The target is a mechanosensitive ion channel family protein from Lacticaseibacillus.

Target sequence, possibly a single domain: MEGQLDVGDSVQLGQISGSVQVVGLRTTQVVSADGTLNYIPNRNITIVRNLSRNAMTAIVDLPVASDTDSGTIERIVKKVNAELVPNDEDLTKAPEIVGLVPSQWGGLVYQVRVTAKPGTQSAVRARFLTAYVDALRDAGITVRTAPTGTKLP

Starting minibinder: SEYEEEREELLRDLTFRMRRFLRENRGKEDEFELADELYERFGKEYGVSYATIYRLARRIKSQ

Folding the sequences together gives this model.
């Protein structure tokens, strides 16, 4: 029970959902959205769903030429993942390799999704983006910019 | 220190339970799929990062 809940967390404990008010030795108190205070004996809590500790996903897009061998990109991305993941303290899931997807501007991007502790997802994205770009450059693969005449963010 | 000793004991217990889980789930060969499942099962219980789970799993499989 301890370490699965903290005061202030949004949780679902069986049929009761709400905000944890007290985590006591024998009972846990949860306030439902309608304001009802629920006193739940700890021994009756068999499944804890903690809704406040949601990971956040950020998208890494690597713009590439349409004739780029996606198998080569995948191999490089997997190597980078194996090198970075053991030391990235903010990731909460394996990087998800989506693969080639169309971009809104008409080209192709190789997409990877990173999932991290809330508030860290932009930093994790930046670290993985940088590492992928460096590794692709070292392998002779150009990461492209937007089409000529379009301003990038 | 007492803090470091407690953490070492926690990691040894975690490693033992992870090794047992991996023996029972030998059909999964992908390091990341295994790490995802191990993190879901043990990460919060032991208060360890995904990176820690991944490193431990890799070490166990290399033996």
């Amino acid at each position: 029970m301890e370490g699965q809940l903290d005061v202030g967390d949004s949780v679902q404990l069986g049929q009761i959902s709400g905000s944890v008010q007290v985590v006591g030795l024998r009972t846990t108190q949860v306030v439902s959205a309608d304001g009802t205070l629920n006193y739940i004996p700890n021994r009756n809590i068999t499944i804890v769903r903690n809704l406040s500790r949601n990971a956040m996903t950020a998208i890494v897009d690597l713009p590439v030429a349409s004739d780029t061998d996606s198998g080569t990109i995948e191999r490089i991305v997997k190597k980078v993942n194996a090198e970075l993941v053991p030391n990235d303290e903010d990731l909460t899931k394996a990087p998800e390799i989506v693969g080639l997807v169309p971009s809104q501007w008409g080209g192709l991007v190789y997409q990877v999704r990173v999932t991290a502790k809330p508030g860290t997802q932009s930093a994790v994205r930046a670290r993985f983006l940088t590492a992928y770009v460096d590794a692709l450059r070292d392998a002779g693969i150009t990461v492209r910019t937007a089409p000529t005449g379009t301003k990038l963010p | 220190s007492e803090y470091e000793e407690e953490r070492e004991e926690l990691l040894r217990d975690l490693t033992f339970r992870m090794r047992r889980f991996l023996r029972e789930n030998r059909g999964k060969e992908d390091e990341f799929e295994l790490a995802d499942e191990l993190y879901e099962r043990f990460g919060k219980e032991y208060g360890v990062s995904y990176a820690t789970i991944y490193r431990l799993a890799r070490r166990i499989k290399s033996q």

All structures and binding effects described here were computed, and none was measured in an experiment.

## Candidate 1: positions 32, 51 and 55

The binder substitutions F32L, A51V and R55K gave a much poorer predicted binder. In the starting design, F32 lay against target N81, V85 and A94, and A51 against target P86. R55 rested on that proline, hydrogen-bonded to its backbone and formed a salt bridge with target E89. Lysine keeps the charge but lacks arginine's broad hydrogen-bonding group, which may have mattered. The candidate could not be placed reliably on the target, so its own contacts were unknown.

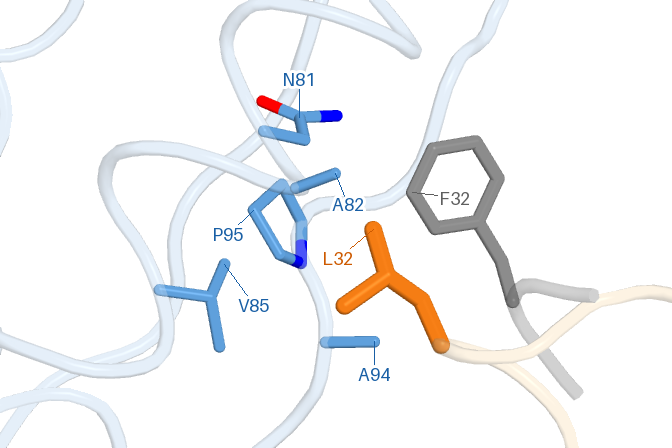
F32L near target N81, V85 and A94, with the old side chain in gray, the new one in orange and target residues in blue. These views use one predicted model apiece and draw its polar contacts as dashes; the description keeps to bonds found in a majority of the models.

## Candidate 2: positions 21, 36 and 50

F21W, D36N and Y50F were predicted to strengthen binding, and this became the best design so far. N36 kept the aspartate's hydrogen bond to the backbone of target A94, now without a charge. F50 gave up the tyrosine's hydrogen bond to that backbone, but stayed against target V85, T92, K93 and A94 and also reached L91. A fully nonpolar ring may suit a site lined by valine and leucine, though no substitution was tested alone. Position 21 had no lasting target contact before or after, and binder R58 lost its hydrogen bond to the backbone of target A82.

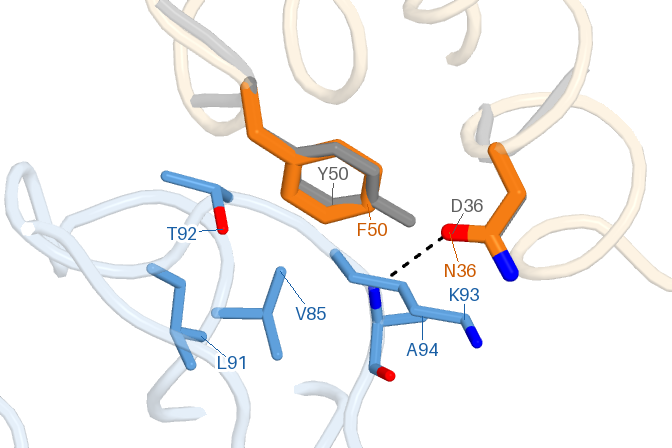
Y50F and D36N with target V85 and L91 to A94, the old binder overlaid on the new pose.

## Candidate 3: positions 44 and 51

With K44W and A51E, the complex was predicted to be far less stable than that of candidate 2. Binder K44 had only grazed target R53, while A51 had sat at the edge of target V85, P86, D88 and E89. No dependable binding arrangement emerged. A glutamate beside two acidic target residues could have been repelled, although the bulky tryptophan may also have contributed.

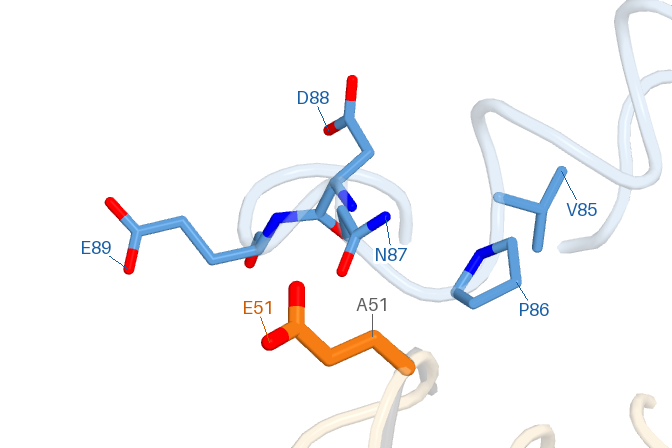
A51E beside the target stretch from V85 to E89.

## Candidate 4: positions 28 and 32

K28D and F32M produced a better predicted binder, which replaced candidate 2 as the best design so far. M32 touched the same target residues as the phenylalanine had: N81, V85 and A94. A flexible methionine might fit more easily where the target's helix and loop meet, but the contacts did not show why the design improved. The charge reversal at position 28, in a binder loop with no regular target contact, could also have played a part.

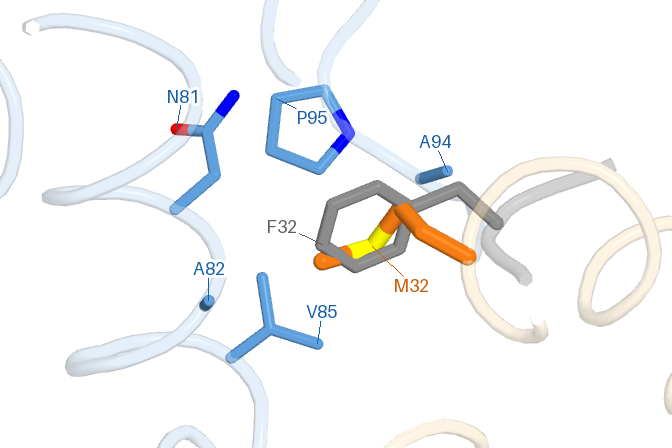
F32M among target N81, A82, V85, A94 and P95.

## Candidate 5: positions 50, 51 and 58

F50D, A51F and R58F were predicted to weaken binding greatly, and the binder's placement became uncertain. In candidate 4, F50 covered target V85 and L91 to A94, and A51 touched target P86. R58 also touched P86 and had regained its backbone bond to target A82. Aspartate would put a charge where a nonpolar ring had been, while phenylalanine could crowd position 51 and cannot donate a side-chain hydrogen bond at 58.

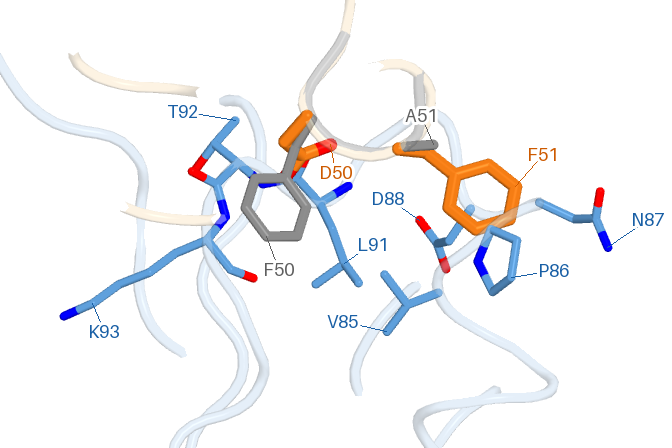
A51F and F50D near target V85, P86 and L91, the variant overlaid on the earlier design's pose.

## Candidate 6: positions 9 and 62

E9A and S62A left predicted binding essentially unchanged. These positions, in the binder's first and third helices, had no consistent contact with the target before or after. Alanine generally suits a helix, but it brought no evident benefit here, and candidate 4 remained the best design so far.

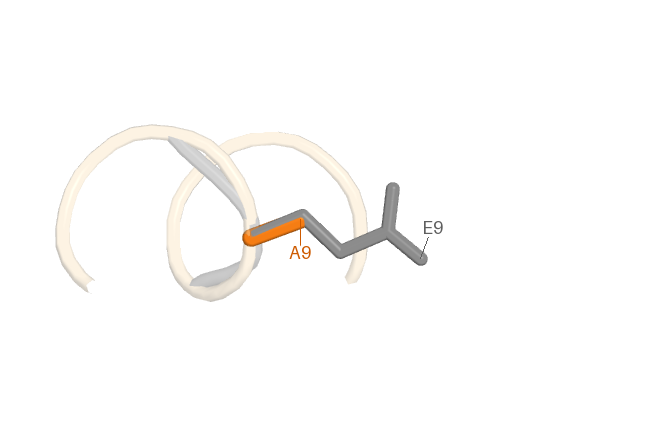
E9A, with the old binder overlaid on the new pose and no target residue close enough to draw.

## Candidate 7: positions 51, 55 and 58

The combination of A51P, R55A and R58Y was predicted to destabilize the complex severely. All three original residues had touched target P86, and the arginines had supplied polar links to target A82, P86 and E89. Alanine cannot reproduce the salt bridge or hydrogen bond of R55, and proline might have disturbed the start of the binder's third helix. With no trustworthy model of the complex, these explanations stayed tentative.

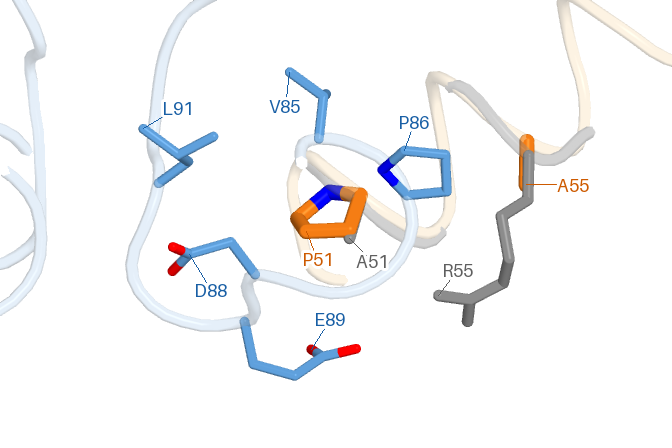
A51P and R55A near target V85, P86, D88 and E89.

## Candidate 8: positions 53 and 57

I53V and A57L made a predicted binder about as good as candidate 4, and neither was carried forward. Both positions lay in the third helix, but neither engaged the target consistently with its old or new residue. The binder appeared to tolerate this exchange of nonpolar bulk.

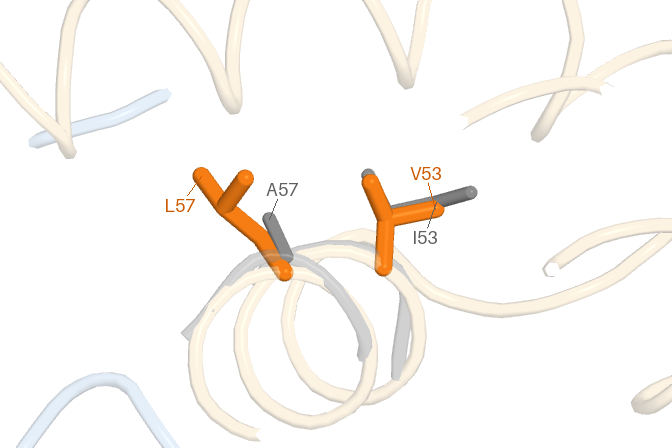
I53V and A57L, with no target residue near enough to appear.

## Candidate 9: positions 32, 50 and 55

M32F, F50L and R55L yielded a far poorer predicted binder. The restored F32 kept the methionine's contacts and added target A82. L50, however, held only target L91 and K93, losing V85, T92 and A94. L55 still leaned on target P86, but could form neither the backbone hydrogen bond nor the salt bridge to target E89. The loss of ring coverage and polar anchoring offered a likely explanation.

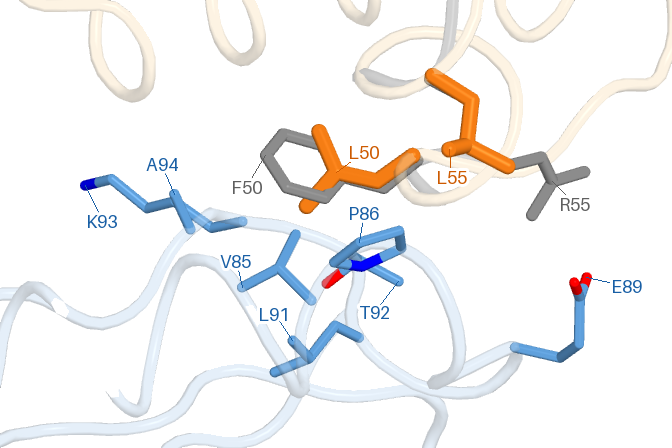
F50L and R55L with target V85, P86, E89 and L91 to A94.

## Candidate 10: positions 36, 39 and 51

N36F, Y39W and A51G were predicted to weaken binding sharply, leaving no credible bound structure. Previously, N36 had hydrogen-bonded to the backbone of target A94, Y39 had rested on target T92, and A51 had met target P86. Phenylalanine cannot make that bond, and tryptophan needs more room than tyrosine. Glycine removes the alanine's methyl group and tends to loosen helices, so any of the three could have been costly.

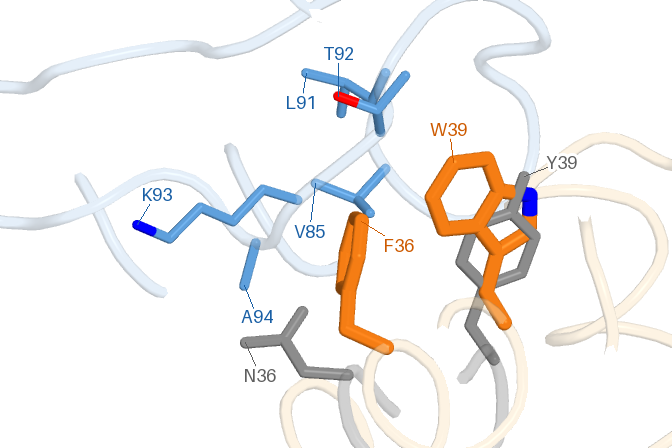
N36F and Y39W alongside target T92, K93 and A94.

## Candidate 11: positions 39 and 51

Y39Q and A51M were together predicted to make the complex much less stable. Glutamine did not maintain the tyrosine's contact with target T92. M51 still touched target P86, but the binder shifted: its S49 lost a hydrogen bond to target E89, and its R55 no longer lay against P86. The longer methionine may have pushed the binder aside, or losing the ring at 39 may have let it slip.

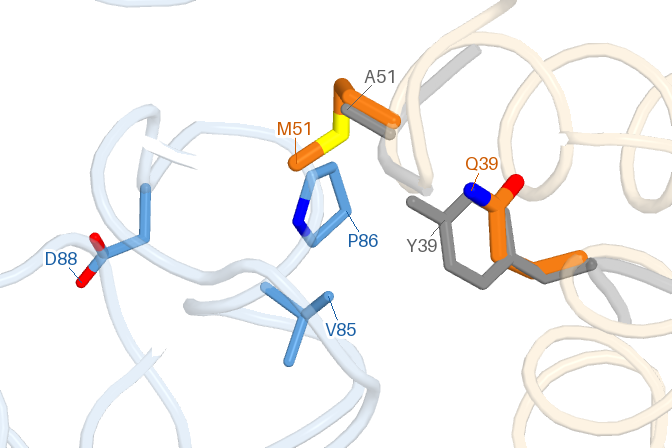
A51M and Y39Q with target V85, P86 and D88, the old binder overlaid on the new pose.

## Candidate 12: positions 36, 39 and 54

The candidate carrying N36M, Y39S and Y54R was a much poorer predicted binder, with no well-defined position on the target. Methionine could not be expected to replace the bond from N36 to target A94, and serine was probably too short to cover target T92. Y54 had lain across target V85 and P86, a nonpolar surface likely to suit a ring better than a charged arginine.

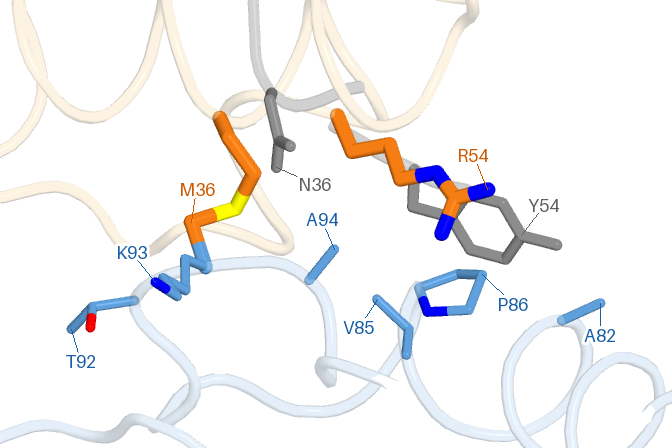
Y54R and N36M with target V85, P86 and A94.

## Candidate 13: positions 36, 49 and 58

N36Y, S49H and R58M were predicted to destabilize the complex substantially. Each replaced a hydrogen-bonding residue: N36 had bonded to the backbone of target A94, S49 to target E89, and R58 to the backbone of target A82. Tyrosine and histidine can make hydrogen bonds, but their size and geometry may not have fitted, and methionine has no side-chain donor. The modelled complex was too uncertain to tell.

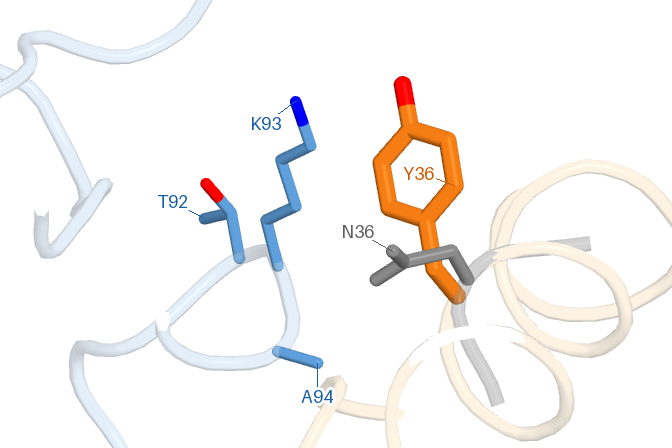
N36Y near target T92, K93 and A94, the variant overlaid on the earlier design's pose.

## Candidate 14: positions 3, 5, 54 and 59

Y3E, E5R, Y54F and R59E were predicted to strengthen binding over candidate 4, making this the best design so far. Only position 54 had steady contact with the target, and phenylalanine kept the tyrosine's place against target V85 and P86. Those nonpolar side chains have no use for a hydroxyl, so dropping it may have helped. The other substitutions changed the binder's charge pattern and could share the credit. Binder A51 now only brushed target P86.

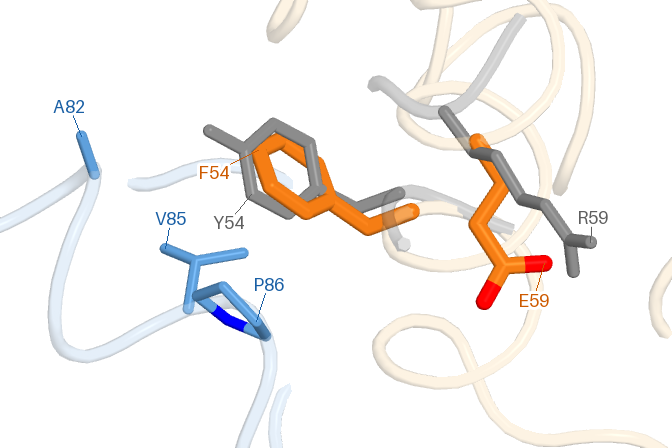
Y54F and R59E with target A82, V85 and P86.

## Candidate 15: positions 36, 50 and 54

N36D, F50Y and F54Y, all returns to starting residues, gave a far poorer predicted binder than candidate 14. D36 kept its hydrogen bond and contact with target A94, and Y54 stayed against target V85 and P86. Y50 regained its bond to the A94 backbone but lost target L91. Such modest contact changes did not explain so large a drop. One possibility was the cost of taking a charge and extra hydroxyls out of water, which a hydrogen bond does not always repay.

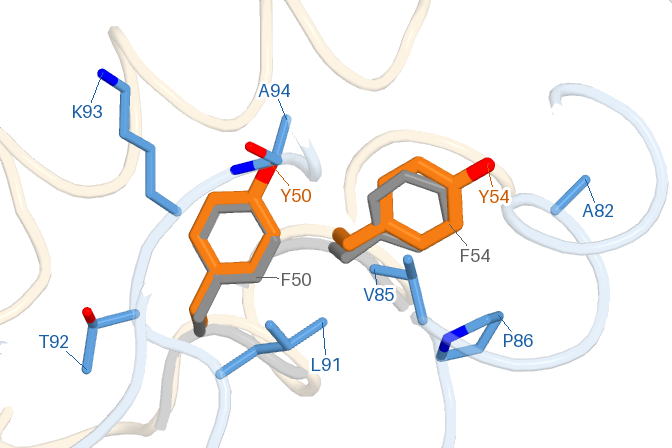
F50Y and F54Y with target V85, P86 and L91 to A94.

## Candidate 16: positions 32, 36 and 50

With M32L, N36V and F50L, binding was predicted to weaken considerably. L32 kept target V85 and A94 but lost N81, and V36 only skimmed A94, without a hydrogen bond. L50 retained just target V85 and K93. Elsewhere, binder Y39 came away from target T92, while A51 settled back onto target P86. The branched aliphatic replacements seemed unable to cover the same surface.

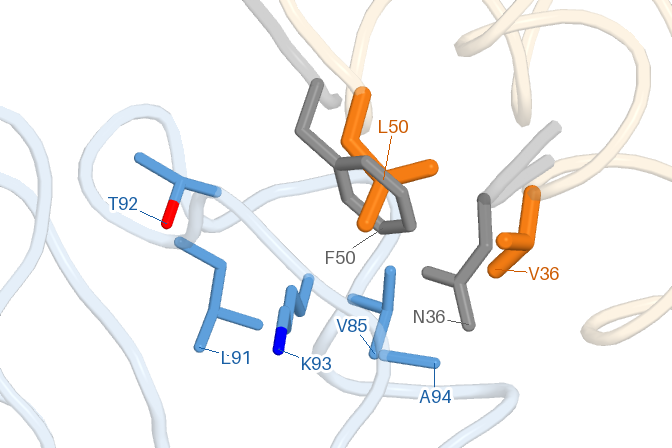
F50L and N36V beside target V85 and L91 to A94.

## Candidate 17: positions 51 and 54

A51H and F54W made a much poorer predicted binder that could not be positioned with confidence. A51 had sat just off the target stretch from V85 to E89, and F54 had covered target V85 and P86. Enlarging both residues, about a helical turn apart, may have crowded the area around the proline.

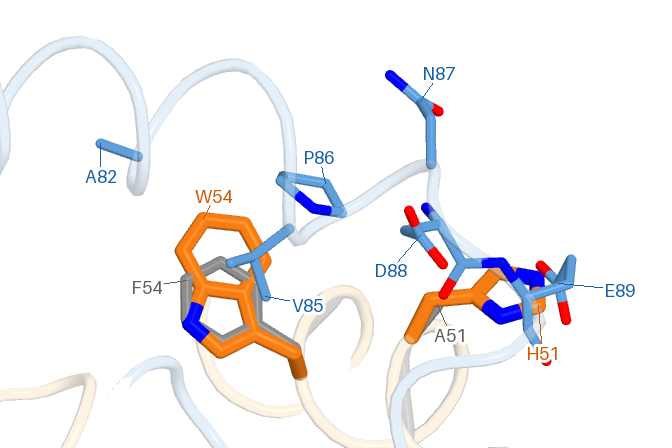
A51H and F54W near target A82 and V85 to E89, the variant overlaid on the earlier design's pose.

## What the predictions favor

Candidate 14 was the best design overall and a far better predicted binder than the start, with a confidently modelled interface. It carried Y3E, E5R, F21W, K28D, F32M, D36N, Y50F, Y54F and R59E.

Final sequence: SEEEREREELLRDLTFRMRRWLRENRGDEDEMELANELYERFGKEYGVSFATIFRLAREIKSQ

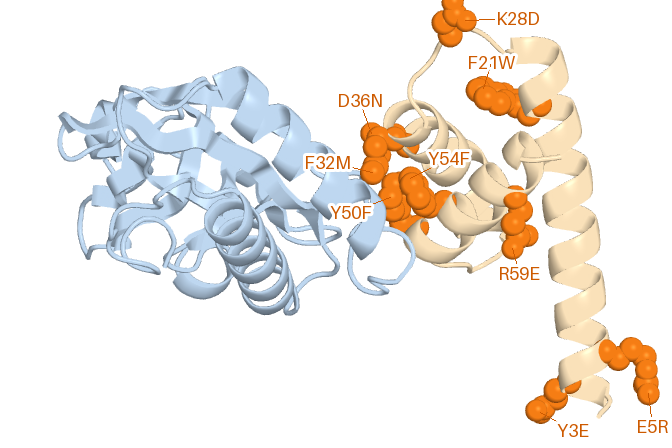
The final complex, with the target in pale blue, the binder in pale orange and side chains that differ from the start as orange spheres.

The predictions favored nonpolar coverage around target V85: methionine at binder position 32, and phenylalanine at 50 and 54, reaching target L91 to A94 and P86 respectively. Binder Y39 added a ring against target T92. Around these sat polar anchors, with binder N36, R55 and R58 bonding to the backbones of target A94, P86 and A82, and binder S49 and R55 engaging target E89.

Substitutions always came in groups, so the preference at any one position remained an inference. The predictions argued against leucine at binder positions 32 and 50, charge at 50 or 54, and large or nonpolar replacements at 36. They also favored keeping Y39, S49, R55 and R58, along with alanine at 51, where every candidate with another residue, even glycine, was a much poorer predicted binder.